A GNAT acetyltransferase domain and a 63-residue minibinder

The target is an acetyltransferase (GNAT) domain protein from an uncultured bacterium, and the sequence used may be one domain of it.

Target sequence: MASETEGFAFLRRVMNEWEAGANRFAREGEALLGCFLDGRLVAICGLMHDPYQSDATVGRLRNLYVLPEYRGRAIGAALTRRVIELAATSFRVLRLRASTAQAAALYERLGFTATSEIAHCTHVLSLLP

Starting design of the binder: MRILKYNFKGDEGVLIGDDGKVYKVKVDPDFDFEDSDNWTEEKMEEFMEFLQKIADKVEKLEK

The structures and effects described here are computed by a prediction model, not measured, and real binding may differ.

Round one makes a single replacement in the starting design, which serves as the first template: p.Leu51Ser, on the binder's first helix. It is predicted to bind far worse, and the template stays as it is. Leu51 packs against the target's Leu32, Leu41 and Ile44, a wholly greasy patch. With Ser51 the model no longer settles on a trustworthy docking, so no new contacts can be read. A likely reason is that serine is small and polar where the target offers only hydrophobic surface.

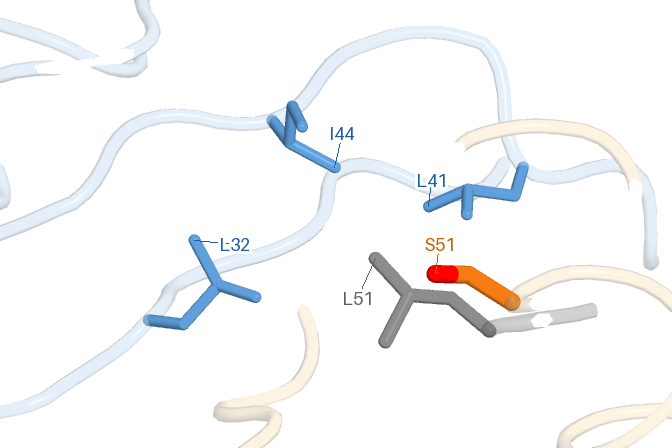
Close-up of p.Leu51Ser, with the old side chain in gray, the new one in orange and the target's Leu32, Leu41 and Ile44 in blue. Throughout, dashed lines are the polar contacts of just the one model drawn; the text counts only contacts that most of the models share.

Round two combines p.Phe33Trp + p.Asp37Ala + p.Ala55Val. The trio ranks far worse in the calculation, and the template is kept. In the template, Phe33, in a loop, only grazes the target's Asn23 and Phe25. Asp37, in the same loop, forms salt bridges with the target's Arg62 and Arg97, while Ala55, on the helix, rests against the target's Phe36. The variant has no reliable docking to compare. Losing the negative charge that faces two arginines may contribute, but the three replacements came together and none can be singled out.

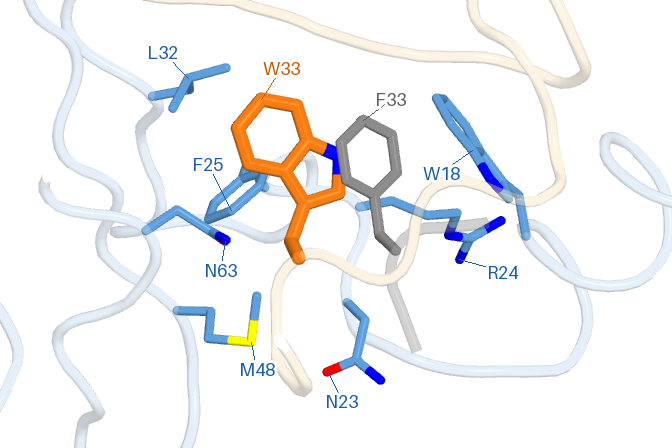
Close-up of p.Phe33Trp, laid onto the earlier design's pose, with the target's Trp18, Asn23, Arg24, Phe25, Leu32, Met48 and Asn63.

Round three returns to that loop with p.Asp37Glu alone. The calculation places it level with the template, which is not replaced. Glu37 keeps the salt bridges to the target's Arg62 and Arg97, adds one to Arg60, and makes a backbone hydrogen bond to Arg97. The binder also shifts in its docking, and its Met44 gains contact with the target's Ile44. The preserved negative charge probably explains why so little changes overall, though the extra contacts bring no predicted gain.

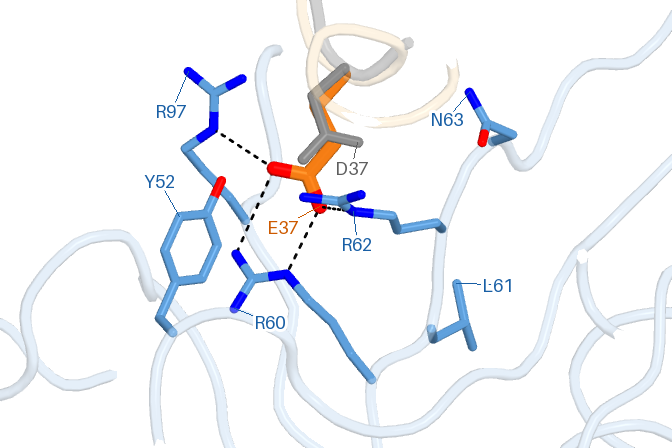
Close-up of p.Asp37Glu, with the target's Tyr52, Arg60, Leu61, Arg62, Asn63 and Arg97.

Round four is p.Asp30Asn, in the loop before the helix. It scores about the same as the template, so nothing is carried forward. Neither Asp30 nor Asn30 has a lasting contact with the target. The replacement removes a negative charge, and the flat result fits a position that does not take part in the predicted interface.

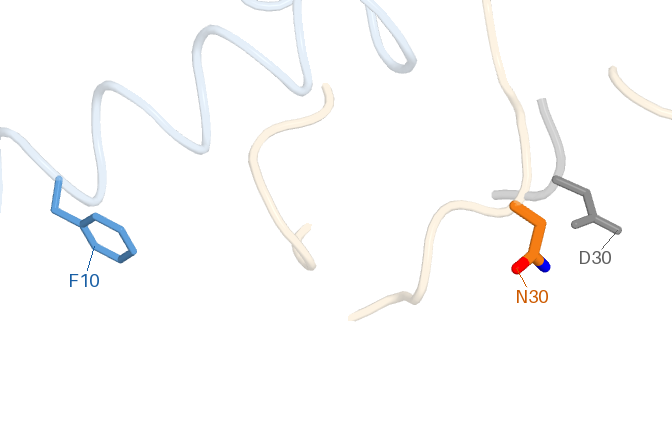
Close-up of p.Asp30Asn, with the target's Phe10.

Round five joins p.Ile3Val + p.Glu34Phe + p.Ser36Ala. Together they are predicted to bind about as well as the template, which remains in place. Ile3, on the first strand, packs on the target's Leu33, Cys35, Leu79 and Arg82; the shorter Val3 keeps only Leu33 and Leu79. Glu34 hardly meets the target, whereas Phe34 lies against the target's Pro51 and Tyr52 and its backbone bonds to Arg62. Ser36 hydrogen-bonds to the target's Asn63 through both backbone and side chain, and Ala36 loses both bonds. Nearby, Phe33, Asp37 and Asn38 pick up polar contacts with target arginines. Gains and losses may offset one another, but the trio cannot show how much each one weighs.

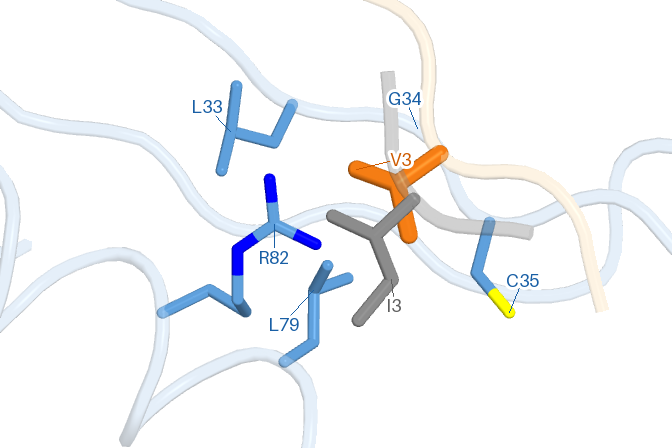
Close-up of p.Ile3Val, with the target's Leu33, Gly34, Cys35, Leu79 and Arg82.

Round six brings p.Arg2Thr + p.Lys9Phe + p.Ser36Gln. The set is predicted to bind better, and it becomes the new template. Position 2, on the first strand, keeps its backbone pairing with the target's Phe36 whichever side chain it carries. Lys9, near the end of that strand, has no steady contact, while Phe9 packs on the target's Ala26. Gln36 keeps a hydrogen bond to the target's Asn63 and adds one to the backbone of Asn23. The strand's end also engages more fully: Asn7 bonds to the backbone of the target's Phe25 and Glu30, and Phe8 pairs with Arg24 backbone to backbone. The longer amide of Gln36 plausibly helps by reaching Asn23, but this round alone cannot divide the credit.

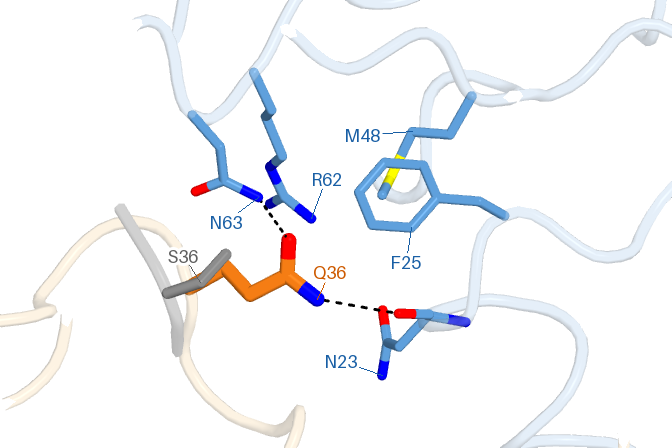
Close-up of p.Ser36Gln, with the target's Asn23, Phe25, Met48, Arg62 and Asn63.

Round seven adds p.Thr2Lys + p.Glu41Asp + p.Ile54Val. This combination is favored by the calculation over the template and takes its place. Lys2 preserves the backbone pairing with the target's Phe36. On the helix, Glu41 hydrogen-bonds to and packs on the target's Tyr65 and forms a salt bridge with Arg71; the shorter Asp41 keeps only the packing. Glu45, one turn along, now bonds to and packs on Tyr65. Residue 54 has no steady target contact before or after. These contacts do not clearly account for the gain, and no single replacement can claim it.

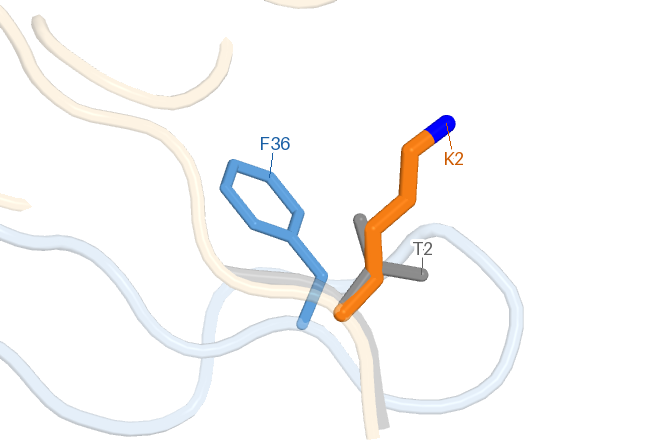
Close-up of p.Thr2Lys, with the target's Phe36.

Round eight carries p.Met1Leu + p.Asp37Lys + p.Glu45Ile. It scores far below the template in the prediction, and the template stands. Leu1 packs on the target's Cys35 and Leu37 just as Met1 does. Asp37, which in this template hydrogen-bonds to the target's Tyr52 and salt-bridges to Arg62 and Arg97, gives way to a lysine with no steady contact. Ile45 still packs on the target's Tyr65 but loses the hydrogen bond there, and the whole docking moves. Placing a positive charge among arginines is the likeliest source of harm, though the round does not isolate it.

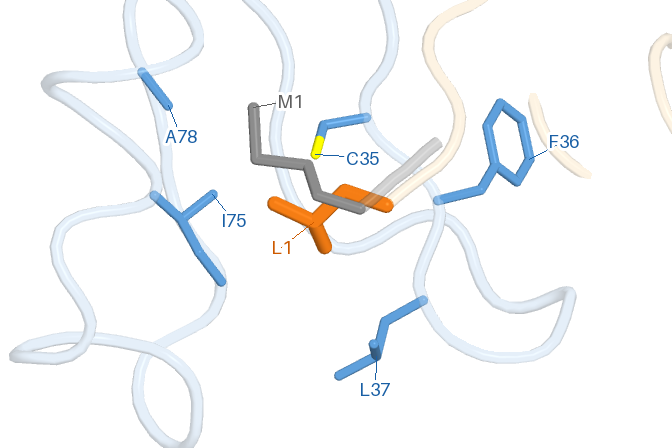
Close-up of p.Met1Leu, with the target's Cys35, Phe36, Leu37, Ile75 and Ala78.

Round nine applies p.Ile3Val + p.Gly10Ser + p.Leu51Phe. The outcome is again far worse by prediction, and the template does not change. Val3 keeps the contacts of Ile3 with the target's Leu33, Leu79 and Arg82. Ser10, in the turn after the first strand, gains a backbone hydrogen bond to the target's Arg24. Phe51 still packs on Leu32, Leu41 and Ile44 and also reaches Gly34. Along the strand, contact with the target's Leu32 passes from Tyr6 to Phe8. Little in this list accounts for so large a drop, and the blame cannot be assigned within the trio.

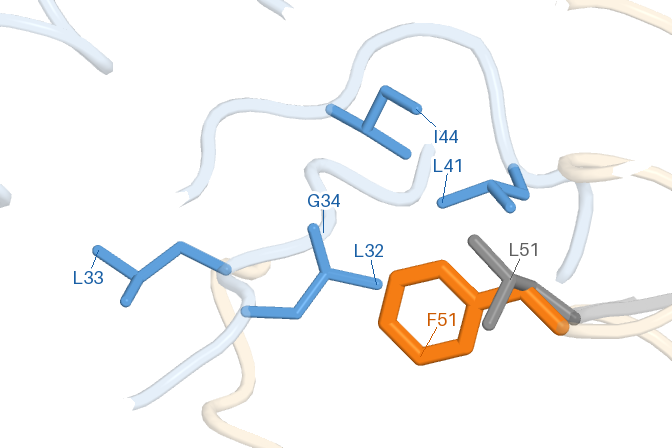
Close-up of p.Leu51Phe, with the target's Leu32, Leu33, Gly34, Leu41 and Ile44.

Round ten consists of p.Phe31Leu + p.Asp41Lys + p.Leu51Ile. It is strongly disfavored by the calculation, leaving the template untouched. Phe31, in the loop before the helix, has only slight contact with the target's Arg24; Asp41 packs on Tyr65; Leu51 packs on Leu32, Leu41 and Ile44. The model finds no dependable docking for the variant. Ile51 is as greasy as leucine but branches differently, and Lys41 reverses a charge, so either could matter. The contacts do not decide between them.

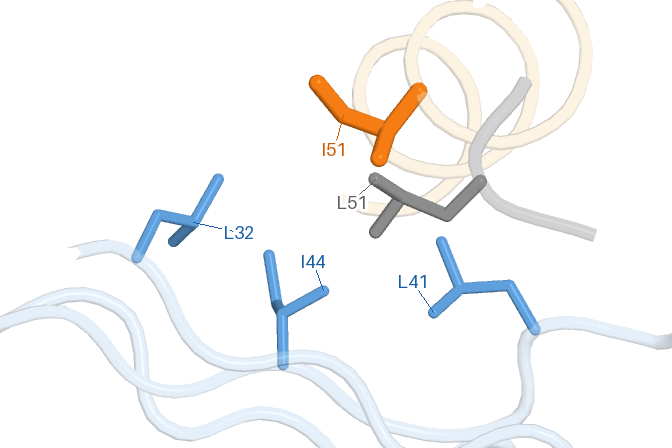
Close-up of p.Leu51Ile, with the target's Leu32, Leu41 and Ile44.

Round eleven is p.Gln36Ser, which puts the starting residue back at this loop position. It ranks worse than the template by prediction, a plain loss but not a large one, and Gln36 is retained. Ser36 recovers a backbone hydrogen bond to the target's Asn63 and bonds to that residue through its side chain too, but the bond to the backbone of Asn23 disappears. Phe33 also loses its packing on Asn23, while Asn7 gains packing on Phe25. Serine is probably too short to span both asparagines. Because this replacement stands alone, it supports a real share for Gln36 in the predicted gain of round six.

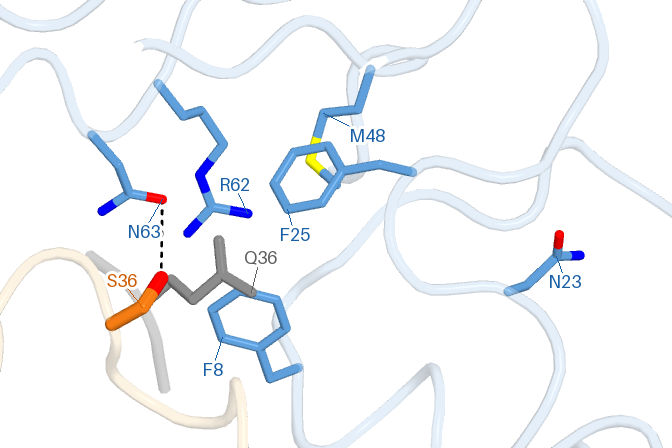
Close-up of p.Gln36Ser, with the target's Phe8, Asn23, Phe25, Met48, Arg62 and Asn63.

Round twelve is p.Phe8Leu, near the end of the first strand. By prediction it binds far worse, so the template holds. Phe8 pairs backbone to backbone with the target's Arg24 and packs on it. Leu8 has only faint contact with Arg24 and Ala26, and Asn7 beside it loses its hydrogen bonds to the backbone of Phe25 and Glu30. Ile3 and Tyr6 make new contacts with the target's Cys35 and Phe36, which evidently do not compensate in the model. The loss of polar bonds along this edge is the probable cause.

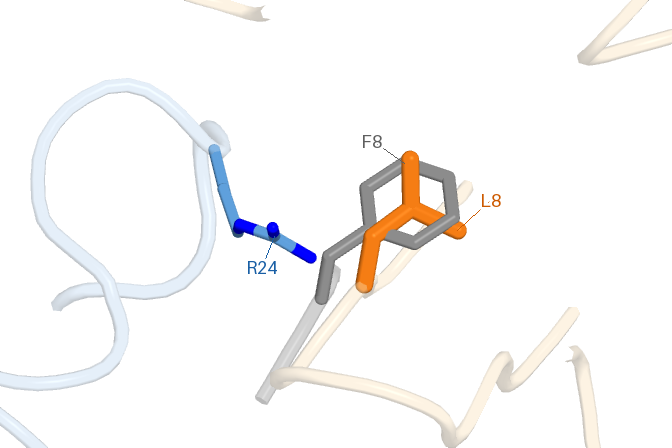
Close-up of p.Phe8Leu, with the target's Arg24.

Round thirteen assembles p.Ile3Ser + p.Phe47Ile + p.Leu51Tyr. The trio ranks far worse in the prediction, and the template is kept. Ile3 packs on the target's Leu33, Leu79 and Arg82, Phe47 on Leu32 and Ile44, and Leu51 on Leu32, Leu41 and Ile44. The variant yields no docking firm enough to interpret. Ser3 and Tyr51 both bring hydroxyl groups to mainly hydrophobic surroundings, which may be the trouble, but their shares cannot be separated from that of Ile47.

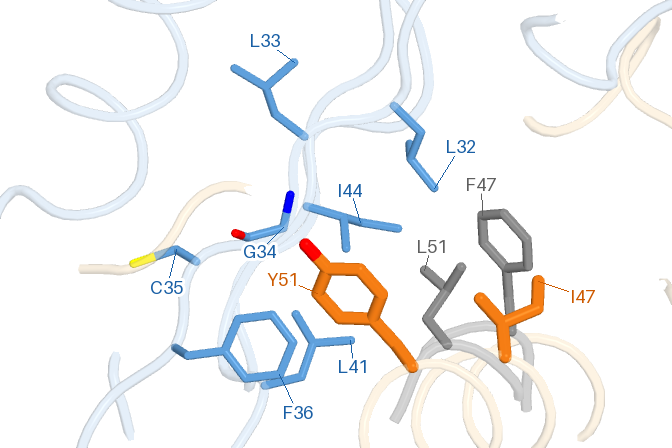
Close-up of p.Leu51Tyr and p.Phe47Ile, laid onto the earlier design's pose, with the target's Leu32, Leu33, Gly34, Cys35, Phe36, Leu41 and Ile44.

Round fourteen is p.Tyr6His, in the middle of the first strand. It scores far below the template in the calculation and is not carried forward. Tyr6 pairs backbone to backbone with the target's Leu32 and packs on its side chain. With His6 the model loses confidence in the docking altogether. Histidine is also aromatic, but it is smaller and more polar than tyrosine, so it probably covers Leu32 less well.

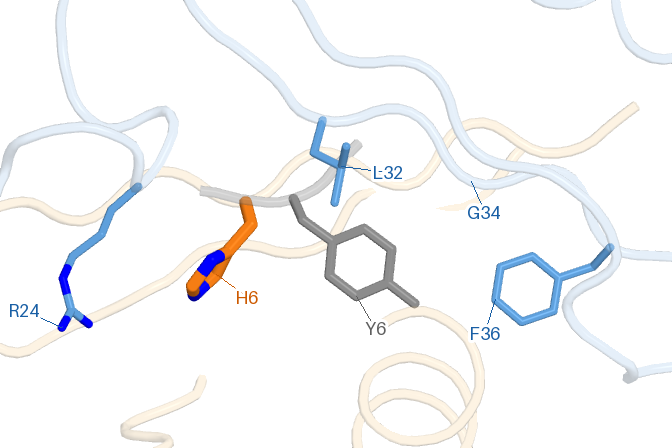
Close-up of p.Tyr6His, laid onto the earlier design's pose, with the target's Arg24, Leu32, Gly34 and Phe36.

Round fifteen unites p.Lys2Glu + p.Leu4Ala + p.Phe8Tyr, all on the first strand. The combination is predicted to bind far worse, and the template remains. Glu2 keeps the backbone pairing with the target's Phe36. Ala4 keeps its pairing with Gly34 and still touches Phe36, though with a smaller side chain. Tyr8 loses the pairing with Arg24 and only brushes Arg24, Ala26 and Leu32, while Asn7 gives up its bond to the backbone of Glu30. As in round twelve, the strand's end loosens when Phe8 is replaced, which may be the main damage, but the other two changes could share in it.

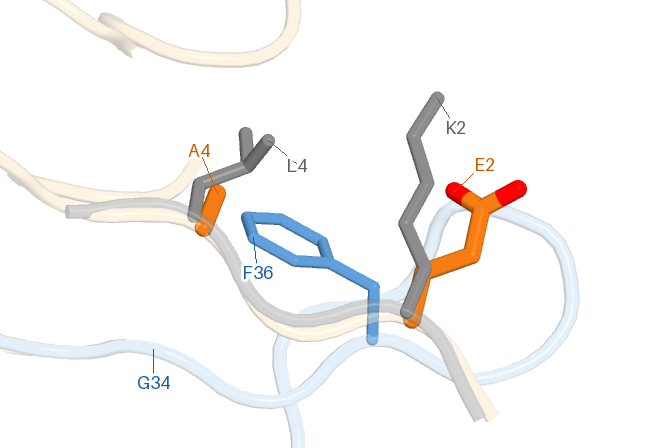
Close-up of p.Leu4Ala and p.Lys2Glu, with the target's Gly34 and Phe36.

Round sixteen is p.Asp41Ser, at the start of the helix. The prediction puts it on a par with the template, which is unchanged. Asp41 packs on the target's Tyr65, and Ser41 makes only light contact there. Since a neutral residue with less contact does about as well, the charge of Asp41 is probably not essential.

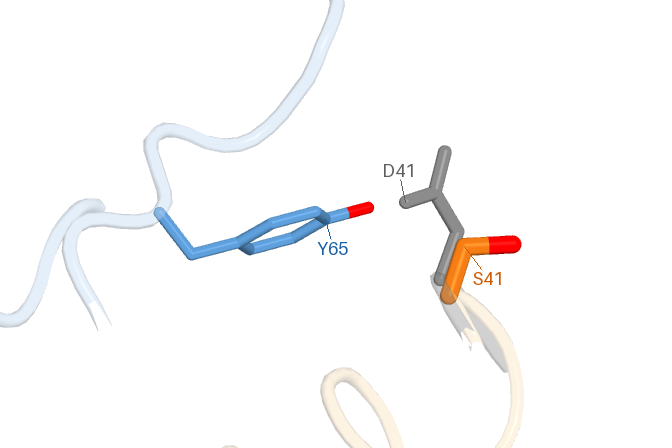
Close-up of p.Asp41Ser, with the target's Tyr65.

Round seventeen is p.Lys2Arg. It ranks level with the template by calculation, so Lys2 stays. The backbone pairing with the target's Phe36 is the same for both residues. Elsewhere Ile3, Tyr6 and Asn7 gain packing on Cys35, Phe36 and Ala26, and Asn7 loses its bond to the backbone of Glu30. Both side chains are long and positively charged, which fits the even result.

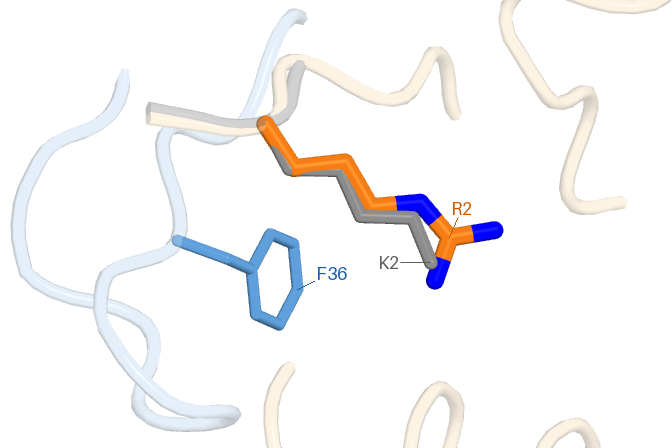
Close-up of p.Lys2Arg, with the target's Phe36.

Round eighteen is p.Lys5Asn, on the same strand. It is expected to bind about as well as the template, and Lys5 is kept. Lys5 packs on the target's Ala31 and Leu33. Asn5 does the same and adds a hydrogen bond to the backbone of Leu32, but Asn7 loses its bond to the backbone of Glu30 and Asp41 its packing on Tyr65. The new bond may simply be offset by these losses.

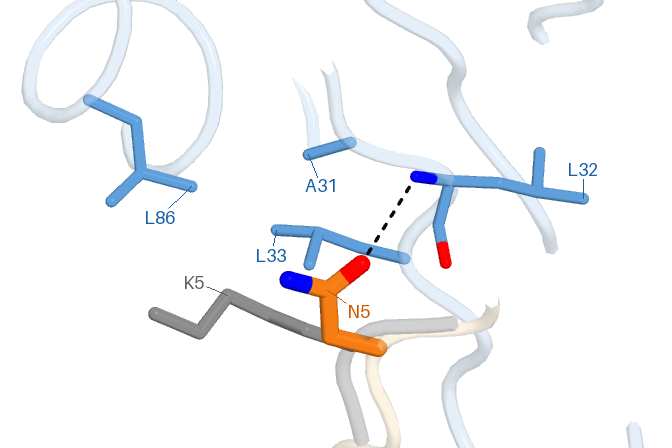
Close-up of p.Lys5Asn, with the target's Ala31, Leu32, Leu33 and Leu86.

Round nineteen is p.Lys5Gln, at the same position. It is predicted to bind better than the template and replaces it. Gln5 packs on the target's Ala31 and Leu33, exactly as Lys5 does, so the listed contacts do not explain the gain. One tentative inference is that an uncharged side chain longer than asparagine suits this spot.

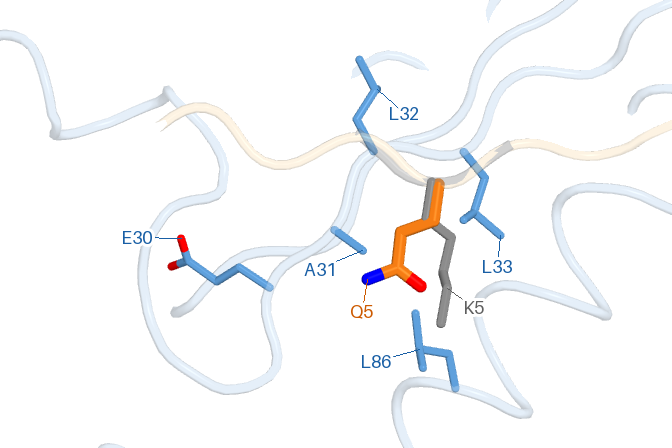
Close-up of p.Lys5Gln, with the target's Glu30, Ala31, Leu32, Leu33 and Leu86.

The design from round nineteen is the best of the series, and it is predicted to bind far better than the starting design. It differs from the start by p.Arg2Lys + p.Lys5Gln + p.Lys9Phe + p.Ser36Gln + p.Glu41Asp + p.Ile54Val.

Final design: MKILQYNFFGDEGVLIGDDGKVYKVKVDPDFDFEDQDNWTDEKMEEFMEFLQKVADKVEKLEK

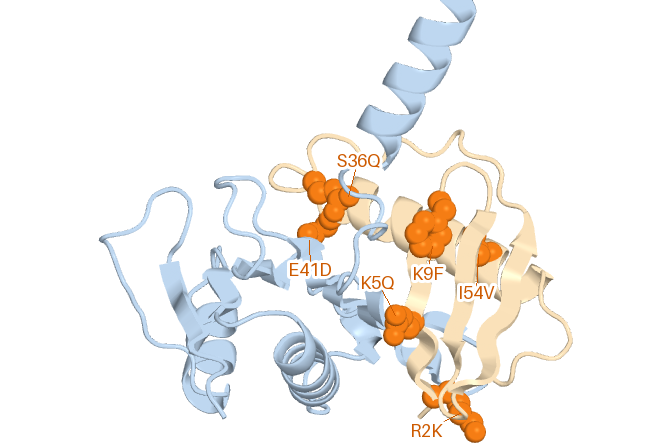
The whole final complex, with the target in pale blue, the binder in pale orange and the side chains that differ from the start as orange spheres.

What the predictions favor for this target is a binder that pairs a strand along the target's edge from Arg24 to Phe36 and lays a greasy helix face over Leu32, Leu41 and Ile44. On the helix, position 51 calls for leucine: serine alone is far worse, and isoleucine, phenylalanine and tyrosine appear only in combinations that fail badly. Phe47 and Met48 extend the same hydrophobic contact and are best left nonpolar, although no round isolates either.

On the strand, Tyr6 and Phe8 are the positions to protect. Histidine at 6 and leucine at 8 are each far worse alone, and tyrosine at 8 also loses the pairing with Arg24. Position 3 wants a hydrophobic side chain; valine holds level in one combination and sits in a failing one in another. Position 5 favors glutamine over lysine, with asparagine no better than lysine. At position 2, lysine and arginine are equivalent, while glutamate is seen only in a failing trio. Phe9 arrives with a predicted improvement, but its own share is unknown.

In the loop, glutamine at 36 is preferred to serine, probably because it reaches both Asn23 and Asn63. Position 37 wants a negative charge facing the target's arginines: aspartate and glutamate are about equal, and the combinations that bring in alanine or lysine are far worse. Positions 30 and 41 are more forgiving, since Asp30Asn and Asp41Ser change little, though lysine at 41 occurs only in a failing set. The main things to avoid are polar side chains against the leucine and isoleucine patch, positive charge beside the arginines, and changes that loosen the strand near Arg24.